Substitutions in a minibinder against a Xanthocytophaga response regulator

The target, a response regulator from Xanthocytophaga (possibly a single domain of it): MSINIGKRFLIVDDDSDDRELFKEALTAVEPEVVLYSAANGQTAIEKLASQAIDQPDIIFLDLNMPVMNGWDCLNQLKSLQEYKNIPVIIHTTSSHTQDKKLAKERGAICLFTKPDDFKRLKAILEIVVEKMNKKAVDSICEAVYKYLQLI

The starting binder, 81 residues long: SEEEIEITEMNIASLEHNIAAVEGQIVRVKAEADRLPEGSPERQEKLKLYYRLVRKLARYRVYLAQARALLAQLRREAAAQ

A model of the two together, with the target as the first chain:
Amino acid sequence: MSINIGKRFLIVDDDSDDRELFKEALTAVEPEVVLYSAANGQTAIEKLASQAIDQPDIIFLDLNMPVMNGWDCLNQLKSLQEYKNIPVIIHTTSSHTQDKKLAKERGAICLFTKPDDFKRLKAILEIVVEKMNKKAVDSICEAVYKYLQLI
Amino acid sequence: SEEEIEITEMNIASLEHNIAAVEGQIVRVKAEADRLPEGSPERQEKLKLYYRLVRKLARYRVYLAQARALLAQLRREAAAQ
């Protein structure tokens, strides 16, 4: 029996402007959301390990961060039994073709670029939330890329 | 370790790509702002984005320098065994 009071998201990103835009867009899509944040990978791991936050249902992870970069953070999350099954989406300023392949090989469910406007960010998060609600997390990546190809 | 070298190489590649992307965004956003009326709310919003991108570029350049220094250190350590 699940009383769904909201999905739990963790955003790991050193850019406070990007974190705020993400929060605004996510809250507009899902007002019941619980959004946790960390400014780098080390802080994210520490918050999870110390139980300062509840375990998220999905993690959005930036690559270019100080202290612990996103690749290192992804590797650590996937090496730890407690966290390896949490879906991770790499959400970065831009993507190199090799980064998309590497992200999947390293256990992320997707890598896509941060959209350059609020409407597109909101639309992407609508897709993510819809797929999470349908227990179809594995379909998120295909659905987001399909949307990106149309715009 | 060899894993640390690989992770750092991946980080450098991502940073180089993202720096180039942000440089292009800065040029585009500045051009868009320049086409808008001086003092308009729309121009002010574009200029806010422009300065945000400039700050991001500066951070990424620092991160790239740090990552390159770390990679050089890791390679020296691996060579020394």

The site has an acidic patch (target Asp14, Asp15, Asp17 and Asp18), loops carrying target Leu63 to Pro66 and Thr93 to His96, and a helical surface with target Trp71, Asp72, Asp99, Leu102 and Arg106. The binder's first helix lies along the helical surface, its second faces the acidic patch, and both touch the loops. All structures and binding effects here are inferred by computation rather than observed.

Each design makes substitutions in the baseline, the best binder so far, and is compared with it.

If arginine 59 to lysine and tyrosine 63 to tryptophan were adopted, would they be worth keeping?

Result: No, predicted binding declines. In the baseline's second helix, Arg59 forms salt bridges with target Asp14 and Asp15, while Tyr63 hydrogen-bonds to target Asp14 and rests against Asn64, Met65 and Pro66. The variant cannot be placed reliably, so its contacts are unknown, and neither substitution can be blamed alone.

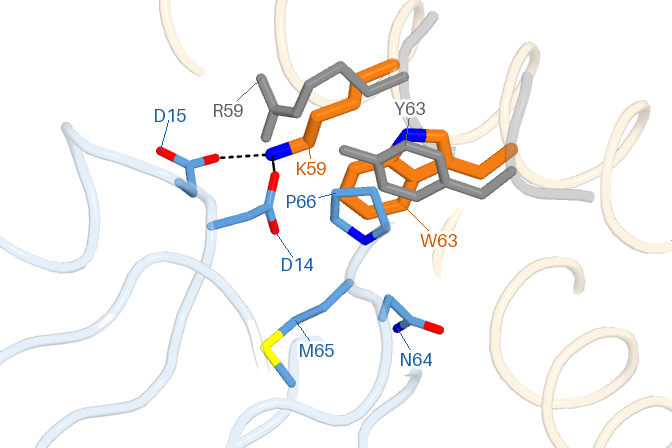
Arginine 59 to lysine and tyrosine 63 to tryptophan, with old side chains gray, new ones orange, and target Asp14, Asp15 and Asn64 to Pro66 blue. Throughout, dashed lines are the polar contacts of just the one model drawn; only those that persist from model to model count as bonds in the text.

How does a design with asparagine 11 to aspartate and serine 14 to threonine compare with the baseline?

Result: It does better in predicted affinity and becomes the baseline. Binder position 11, in the first helix, still touches target Asn69. Binder Thr14 keeps the hydrogen bond to target Trp71, loses the one to Asp99 and gains contact with Leu63, while binder His17 leaves target Ser94 and Ser95. Threonine's extra methyl may suit the nonpolar leucine, but the gain belongs to the pair.

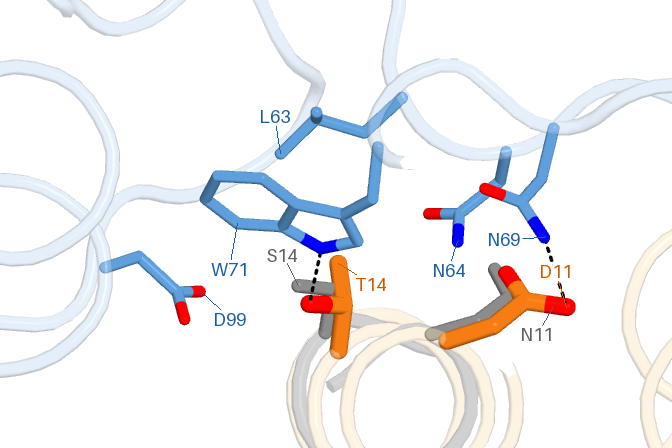
Asparagine 11 to aspartate and serine 14 to threonine, with target Leu63, Asn69, Trp71 and Asp99.

Would I regret ordering arginine 52 to glutamate with lysine 56 to asparagine?

Result: Probably; modelled binding gets far worse. In the baseline's second helix, Arg52 lies against target Asp17, and Lys56 pairs with target Asp15 and Asp18. No dependable pose emerges for the variant, but removing two positive charges and adding a negative one plausibly spoils the match with the acidic patch.

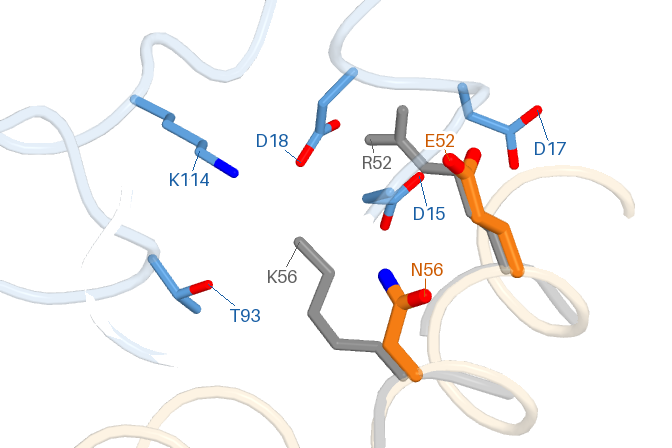
Arginine 52 to glutamate and lysine 56 to asparagine, overlaid on the earlier design's pose, with target Asp15, Asp17 and Asp18.

Is there any binding penalty from asparagine 18 to serine?

Result: None; the prediction is a large bonus, and this becomes the baseline. Binder Asn18, in the first helix, hydrogen-bonds to target Asn64, Thr92 and the Ser94 backbone. Serine keeps only the Asn64 bond, along with contact with target Thr93, while binder Thr14 and His17 gain contacts with target Asp99. A shorter side chain may let the helix settle better against the loops.

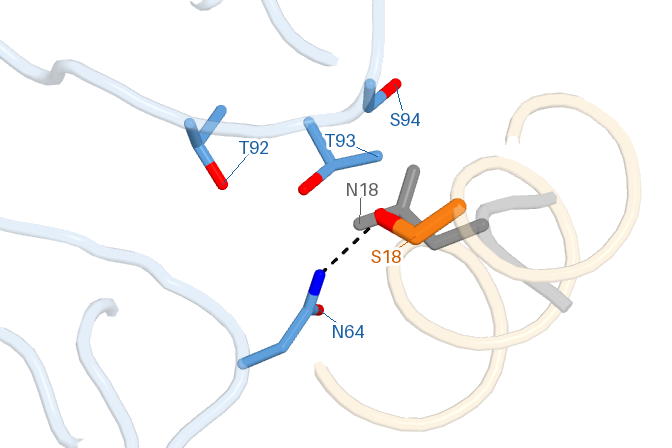
Asparagine 18 to serine, with target Asn64, Thr92, Thr93 and Ser94.

If the binder carried threonine 14 to histidine and leucine 15 to threonine, would it bind more strongly?

Result: No, binding is expected to weaken greatly. Binder His14 trades the hydrogen bond to target Trp71 for bonds to Asn64, Thr92 and the Ser94 backbone. Binder Thr15 hydrogen-bonds to target Asn64, where leucine only packs. Elsewhere, binder Ile7, His17 and Tyr63 each lose a contact, suggesting that the new bonds come at the expense of the wider fit.

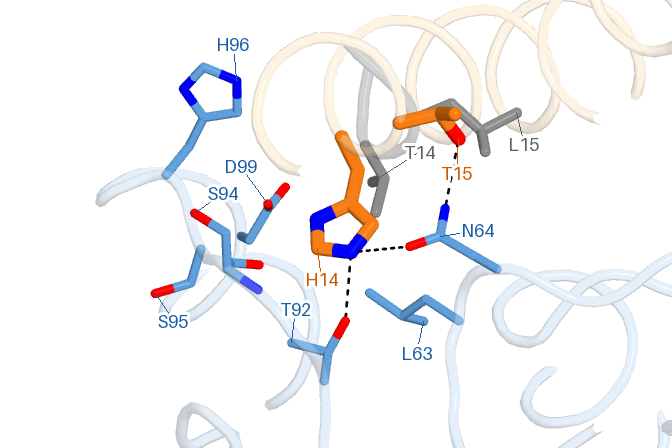
Threonine 14 to histidine and leucine 15 to threonine, with target Leu63, Asn64, Thr92, Ser94 and Asp99.

What is the binding consequence of threonine 14 to arginine?

Result: Greatly reduced predicted binding. Arginine hydrogen-bonds to target Asn64 and the Leu63 backbone but gives up threonine's bonds to Trp71 and Asp99. Binder Glu6 loses its salt bridge to target Arg106, and binder Ile7 leaves target Trp71 and Asp72. The long side chain probably displaces this end of the helix.

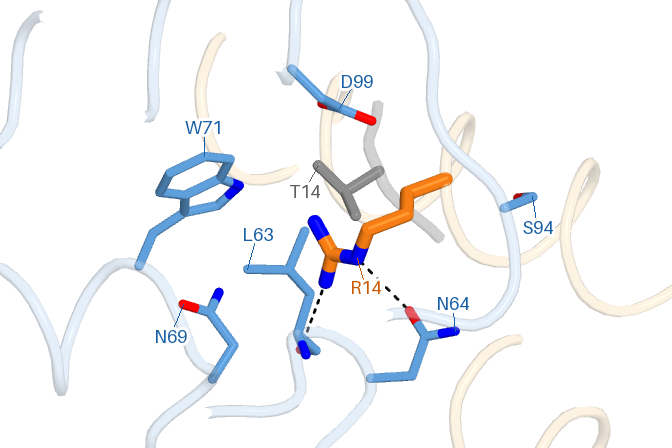
Threonine 14 to arginine, with target Leu63, Asn64, Trp71 and Asp99.

Would serine 18 to glutamine be worth keeping?

Result: No, computed binding declines sharply. Glutamine exchanges the hydrogen bond to target Asn64 for bonds to Thr92 and the Ser94 backbone, and binder Tyr60 stops packing against target Thr93. Asparagine makes those same two bonds and also trails serine, so small size seems to matter more here than extra hydrogen bonds.

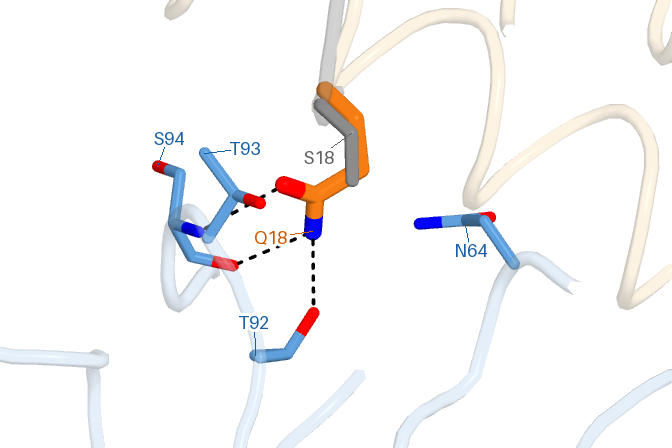
Serine 18 to glutamine, with target Asn64, Thr92, Thr93 and Ser94.

How does arginine 52 to lysine compare with the baseline in affinity?

Result: The predictions match closely, and the baseline stays. Either side chain lies against target Asp17, so a long, positively charged residue of either kind appears to serve.

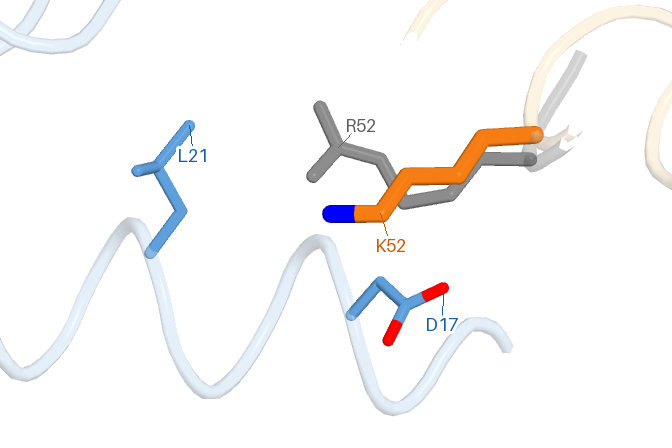
Arginine 52 to lysine, with target Asp17 and Leu21.

Is histidine 17 to arginine a substitution I would regret ordering?

Result: Probably; predicted binding gets worse. This first-helix position still touches target His96, and its hydrogen bond to target Asp99 becomes a salt bridge. However, binder Thr14 no longer packs against Asp99, nor binder Arg59 against target Asp15. Accommodating arginine may cost more than the charge pair returns.

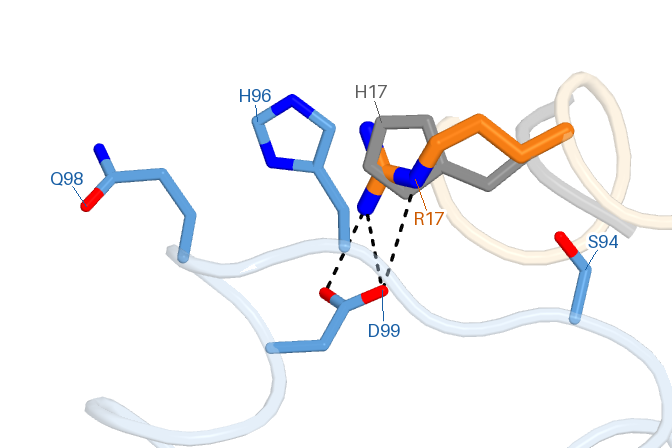
Histidine 17 to arginine, with target His96, Gln98 and Asp99.

Is there any penalty from leucine 15 to phenylalanine with arginine 52 to lysine?

Result: Yes, a large one in modelled binding. Binder positions 15 and 52 keep their respective partners, target Asn64 and Asp17, but binder Arg55 loses its salt bridge to Asp17. Because the lysine alone changes little, phenylalanine is the likely cause. Its rigid ring may fit poorly, though the contacts do not show how.

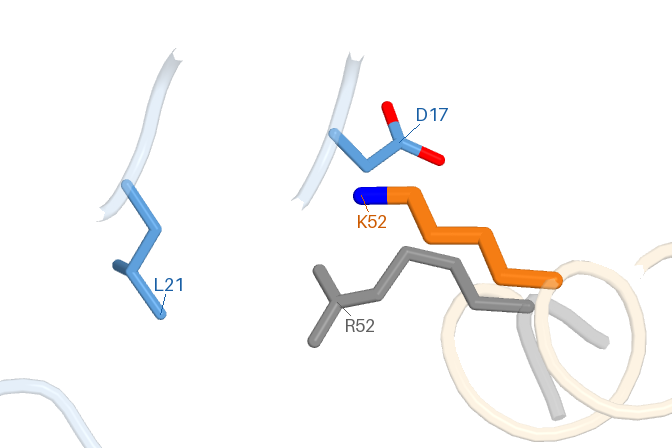
Arginine 52 to lysine, one of this design's two substitutions, with target Asp17 and Leu21.

Would isoleucine 7 to asparagine with tyrosine 60 to glutamine strengthen binding?

Result: No, it is predicted to become much weaker. Binder Ile7, in the first helix, rests on target Trp71 and Asp72, whereas asparagine only grazes Asp72. Binder Tyr60, in the second, covers target Asn64 and Thr93 and hydrogen-bonds to the latter, whereas glutamine hardly reaches either. Binder Glu6 and Ser18 also lose contacts, although binder Arg52 gains one with target Leu21. Lost packing on both helices is a plausible explanation.

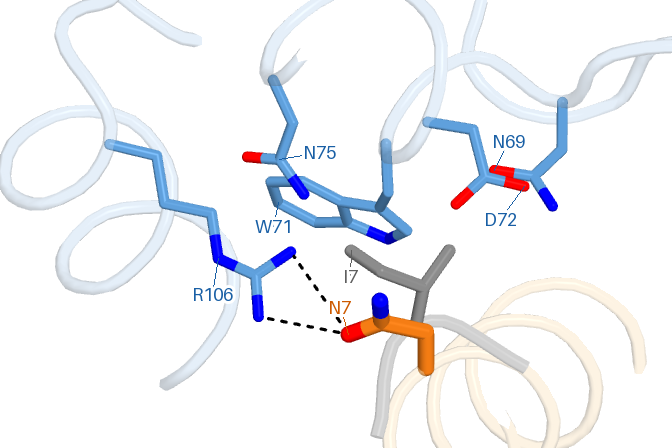
Isoleucine 7 to asparagine, with target Trp71, Asp72 and Arg106.

What do isoleucine 7 to tryptophan and serine 18 to glutamine together do to binding?

Result: They greatly reduce computed binding. Binder Trp7 keeps contact with target Trp71 and exchanges Asp72 for Asn75 and Arg106, while binder Met10 loses Arg106. Binder Gln18 again abandons target Asn64 for Thr92 and Ser94. Glutamine alone is already very costly, so tryptophan's own effect remains unclear.

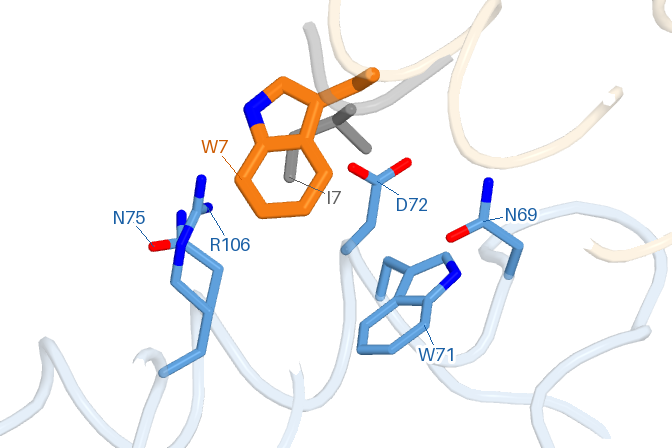
Isoleucine 7 to tryptophan, with target Trp71, Asp72, Asn75 and Arg106.

If glutamate 4 to lysine and leucine 53 to tyrosine were adopted, would they be worth keeping?

Result: Yes, predicted binding improves, and both enter the baseline. Neither original residue touches the target consistently. Binder Lys4, early in the first helix, now forms a salt bridge with target Asp72. In the second helix, binder Tyr53 packs against and hydrogen-bonds to target Asp116, which binder Leu49 also now touches. Either the charge reversal or the new hydroxyl-bearing ring could account for the gain.

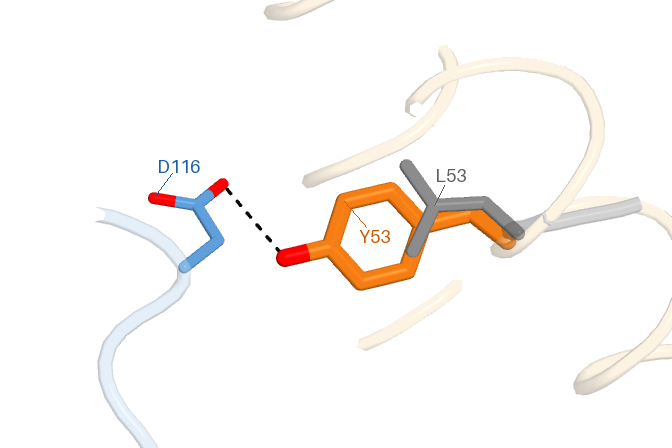
Leucine 53 to tyrosine, with target Asp116.

How does leucine 15 to lysine measure up to the baseline?

Result: Expected affinity is about the same, so leucine stays. Leucine sits against target Asn64, while lysine just brushes Leu63, Asn64, Met65 and Asn69. Close packing here seems dispensable, and a flexible chain may find room where a phenylalanine ring cannot.

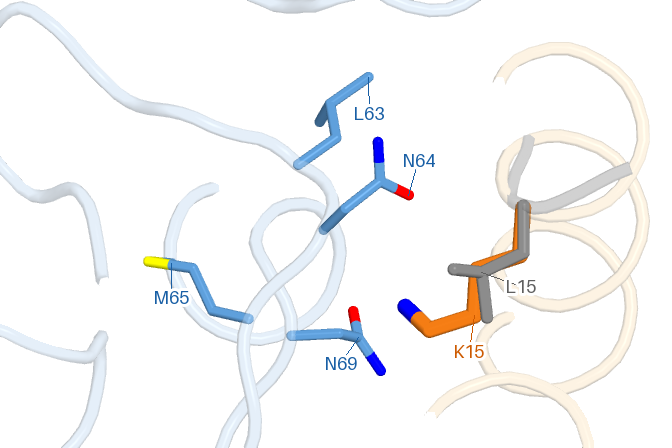
Leucine 15 to lysine, with target Leu63, Asn64, Met65 and Asn69.

Would I regret ordering tyrosine 63 to valine?

Result: Probably; modelled binding gets worse. Tyrosine spans target Asp14, Asn64, Met65 and Pro66 and hydrogen-bonds to Asp14, but valine reaches only Pro66. Binder Arg52 also loses a salt bridge to target Asp17. The ring's reach and its hydroxyl are probably both useful.

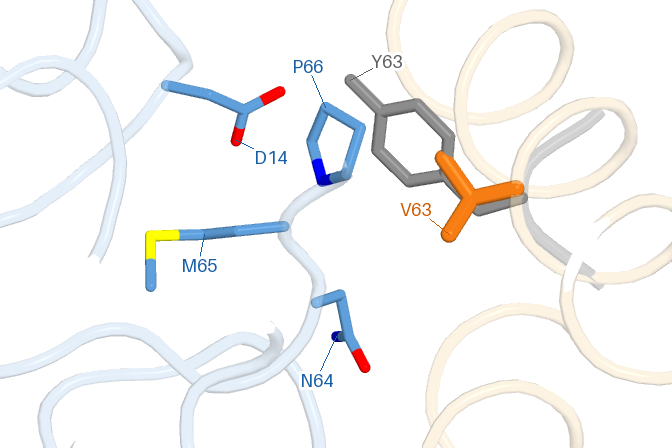
Tyrosine 63 to valine, with target Asp14, Asn64, Met65 and Pro66.

Does glutamate 3 to aspartate carry a binding penalty?

Result: None is predicted, and no bonus either, so the baseline stays. The shorter side chain, near the binder's amino terminus, loses the hydrogen bond to target Asn75 and finds no lasting replacement. That bond apparently contributes little.

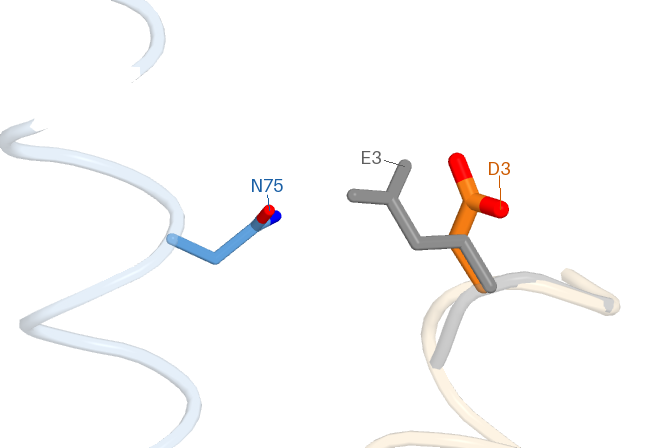
Glutamate 3 to aspartate, with target Asn75.

If the binder carried lysine 4 to isoleucine and tyrosine 60 to aspartate, would binding get stronger?

Result: No, computed binding weakens greatly. Binder Ile4 cannot keep the salt bridge to target Asp72. Binder Asp60 scarcely meets target Asn64 and loses Thr93, as does binder Ser18. Both designs that replace Tyr60 fare very poorly, which suggests the ring matters, but each includes another substitution.

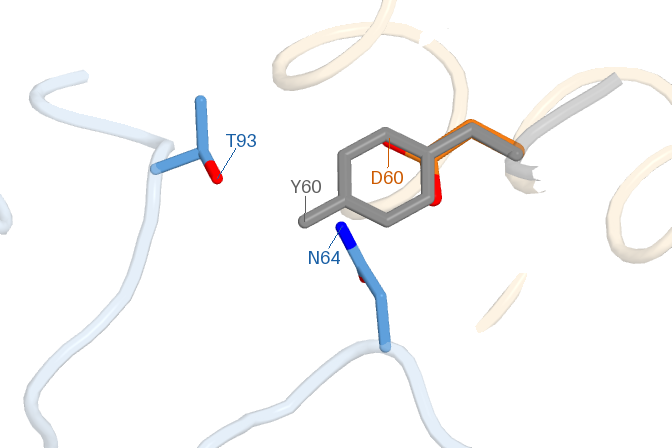
Tyrosine 60 to aspartate, with target Asn64 and Thr93.

What is the binding consequence of lysine 4 to glutamine with threonine 14 to serine?

Result: Reduced predicted binding, so neither is kept. Binder Gln4 loses target Asp72, and binder Ser14 holds target Trp71 but releases Leu63 and Asp99. Binder His17 also loses its bond to Asp99, and binder Leu49 and Tyr53 stop packing against target Asp116. The missing charge, the missing methyl or both may be responsible.

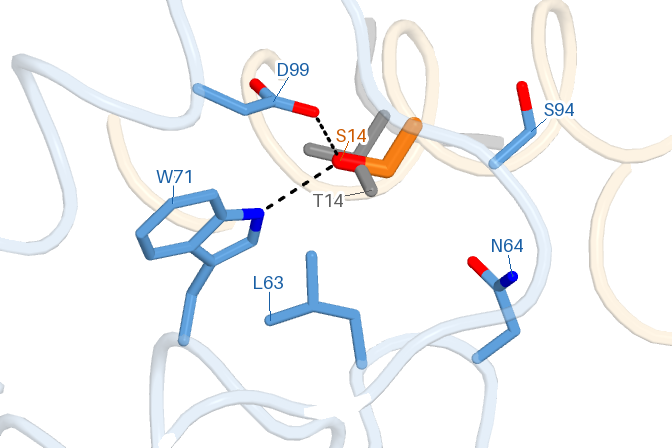
Threonine 14 to serine, with target Leu63, Trp71 and Asp99.

The best design overall, predicted to bind far better than the start, carries glutamate 4 to lysine, asparagine 11 to aspartate, serine 14 to threonine, asparagine 18 to serine and leucine 53 to tyrosine.

Its sequence: SEEKIEITEMDIATLEHSIAAVEGQIVRVKAEADRLPEGSPERQEKLKLYYRYVRKLARYRVYLAQARALLAQLRREAAAQ

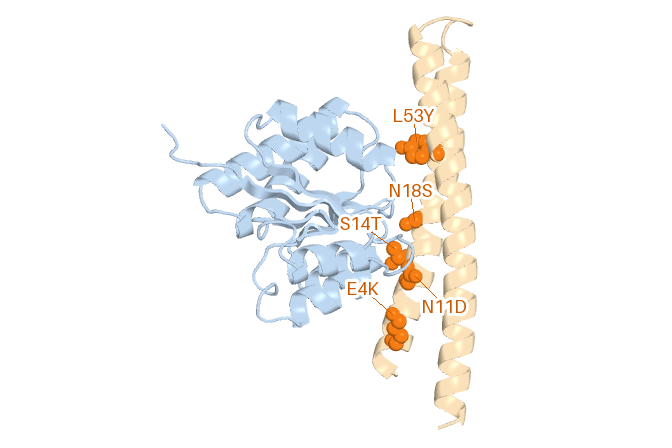
The whole final complex, with the target pale blue, the binder pale orange and side chains that differ from the start as orange spheres.

On the binder's first helix, the predictions favor small hydroxyl-bearing side chains facing the loops: most clearly serine at 18, beside target Asn64 and Thr93, and probably threonine at 14, among target Leu63, Trp71 and Asp99. Histidine is preferred to arginine at 17. Nonpolar binder Ile7 and Met10 cover target Trp71, while position 3 tolerates aspartate and position 15 tolerates lysine.

On the second helix, the favored designs keep positive side chains at binder positions 52, 55, 56 and 59 against the acidic patch, and tyrosines at 60 and 63 across the loops. Binder Lys4 and Tyr53, favored as a pair, add contacts with target Asp72 and Asp116.

The predictions argue against large side chains at binder positions 14 and 18, even when they offer new hydrogen bonds, and against valine at 63. Designs with paired substitutions also suggest avoiding phenylalanine at 15, smaller polar replacements for Tyr60, and loss of positive charge opposite the acidic patch.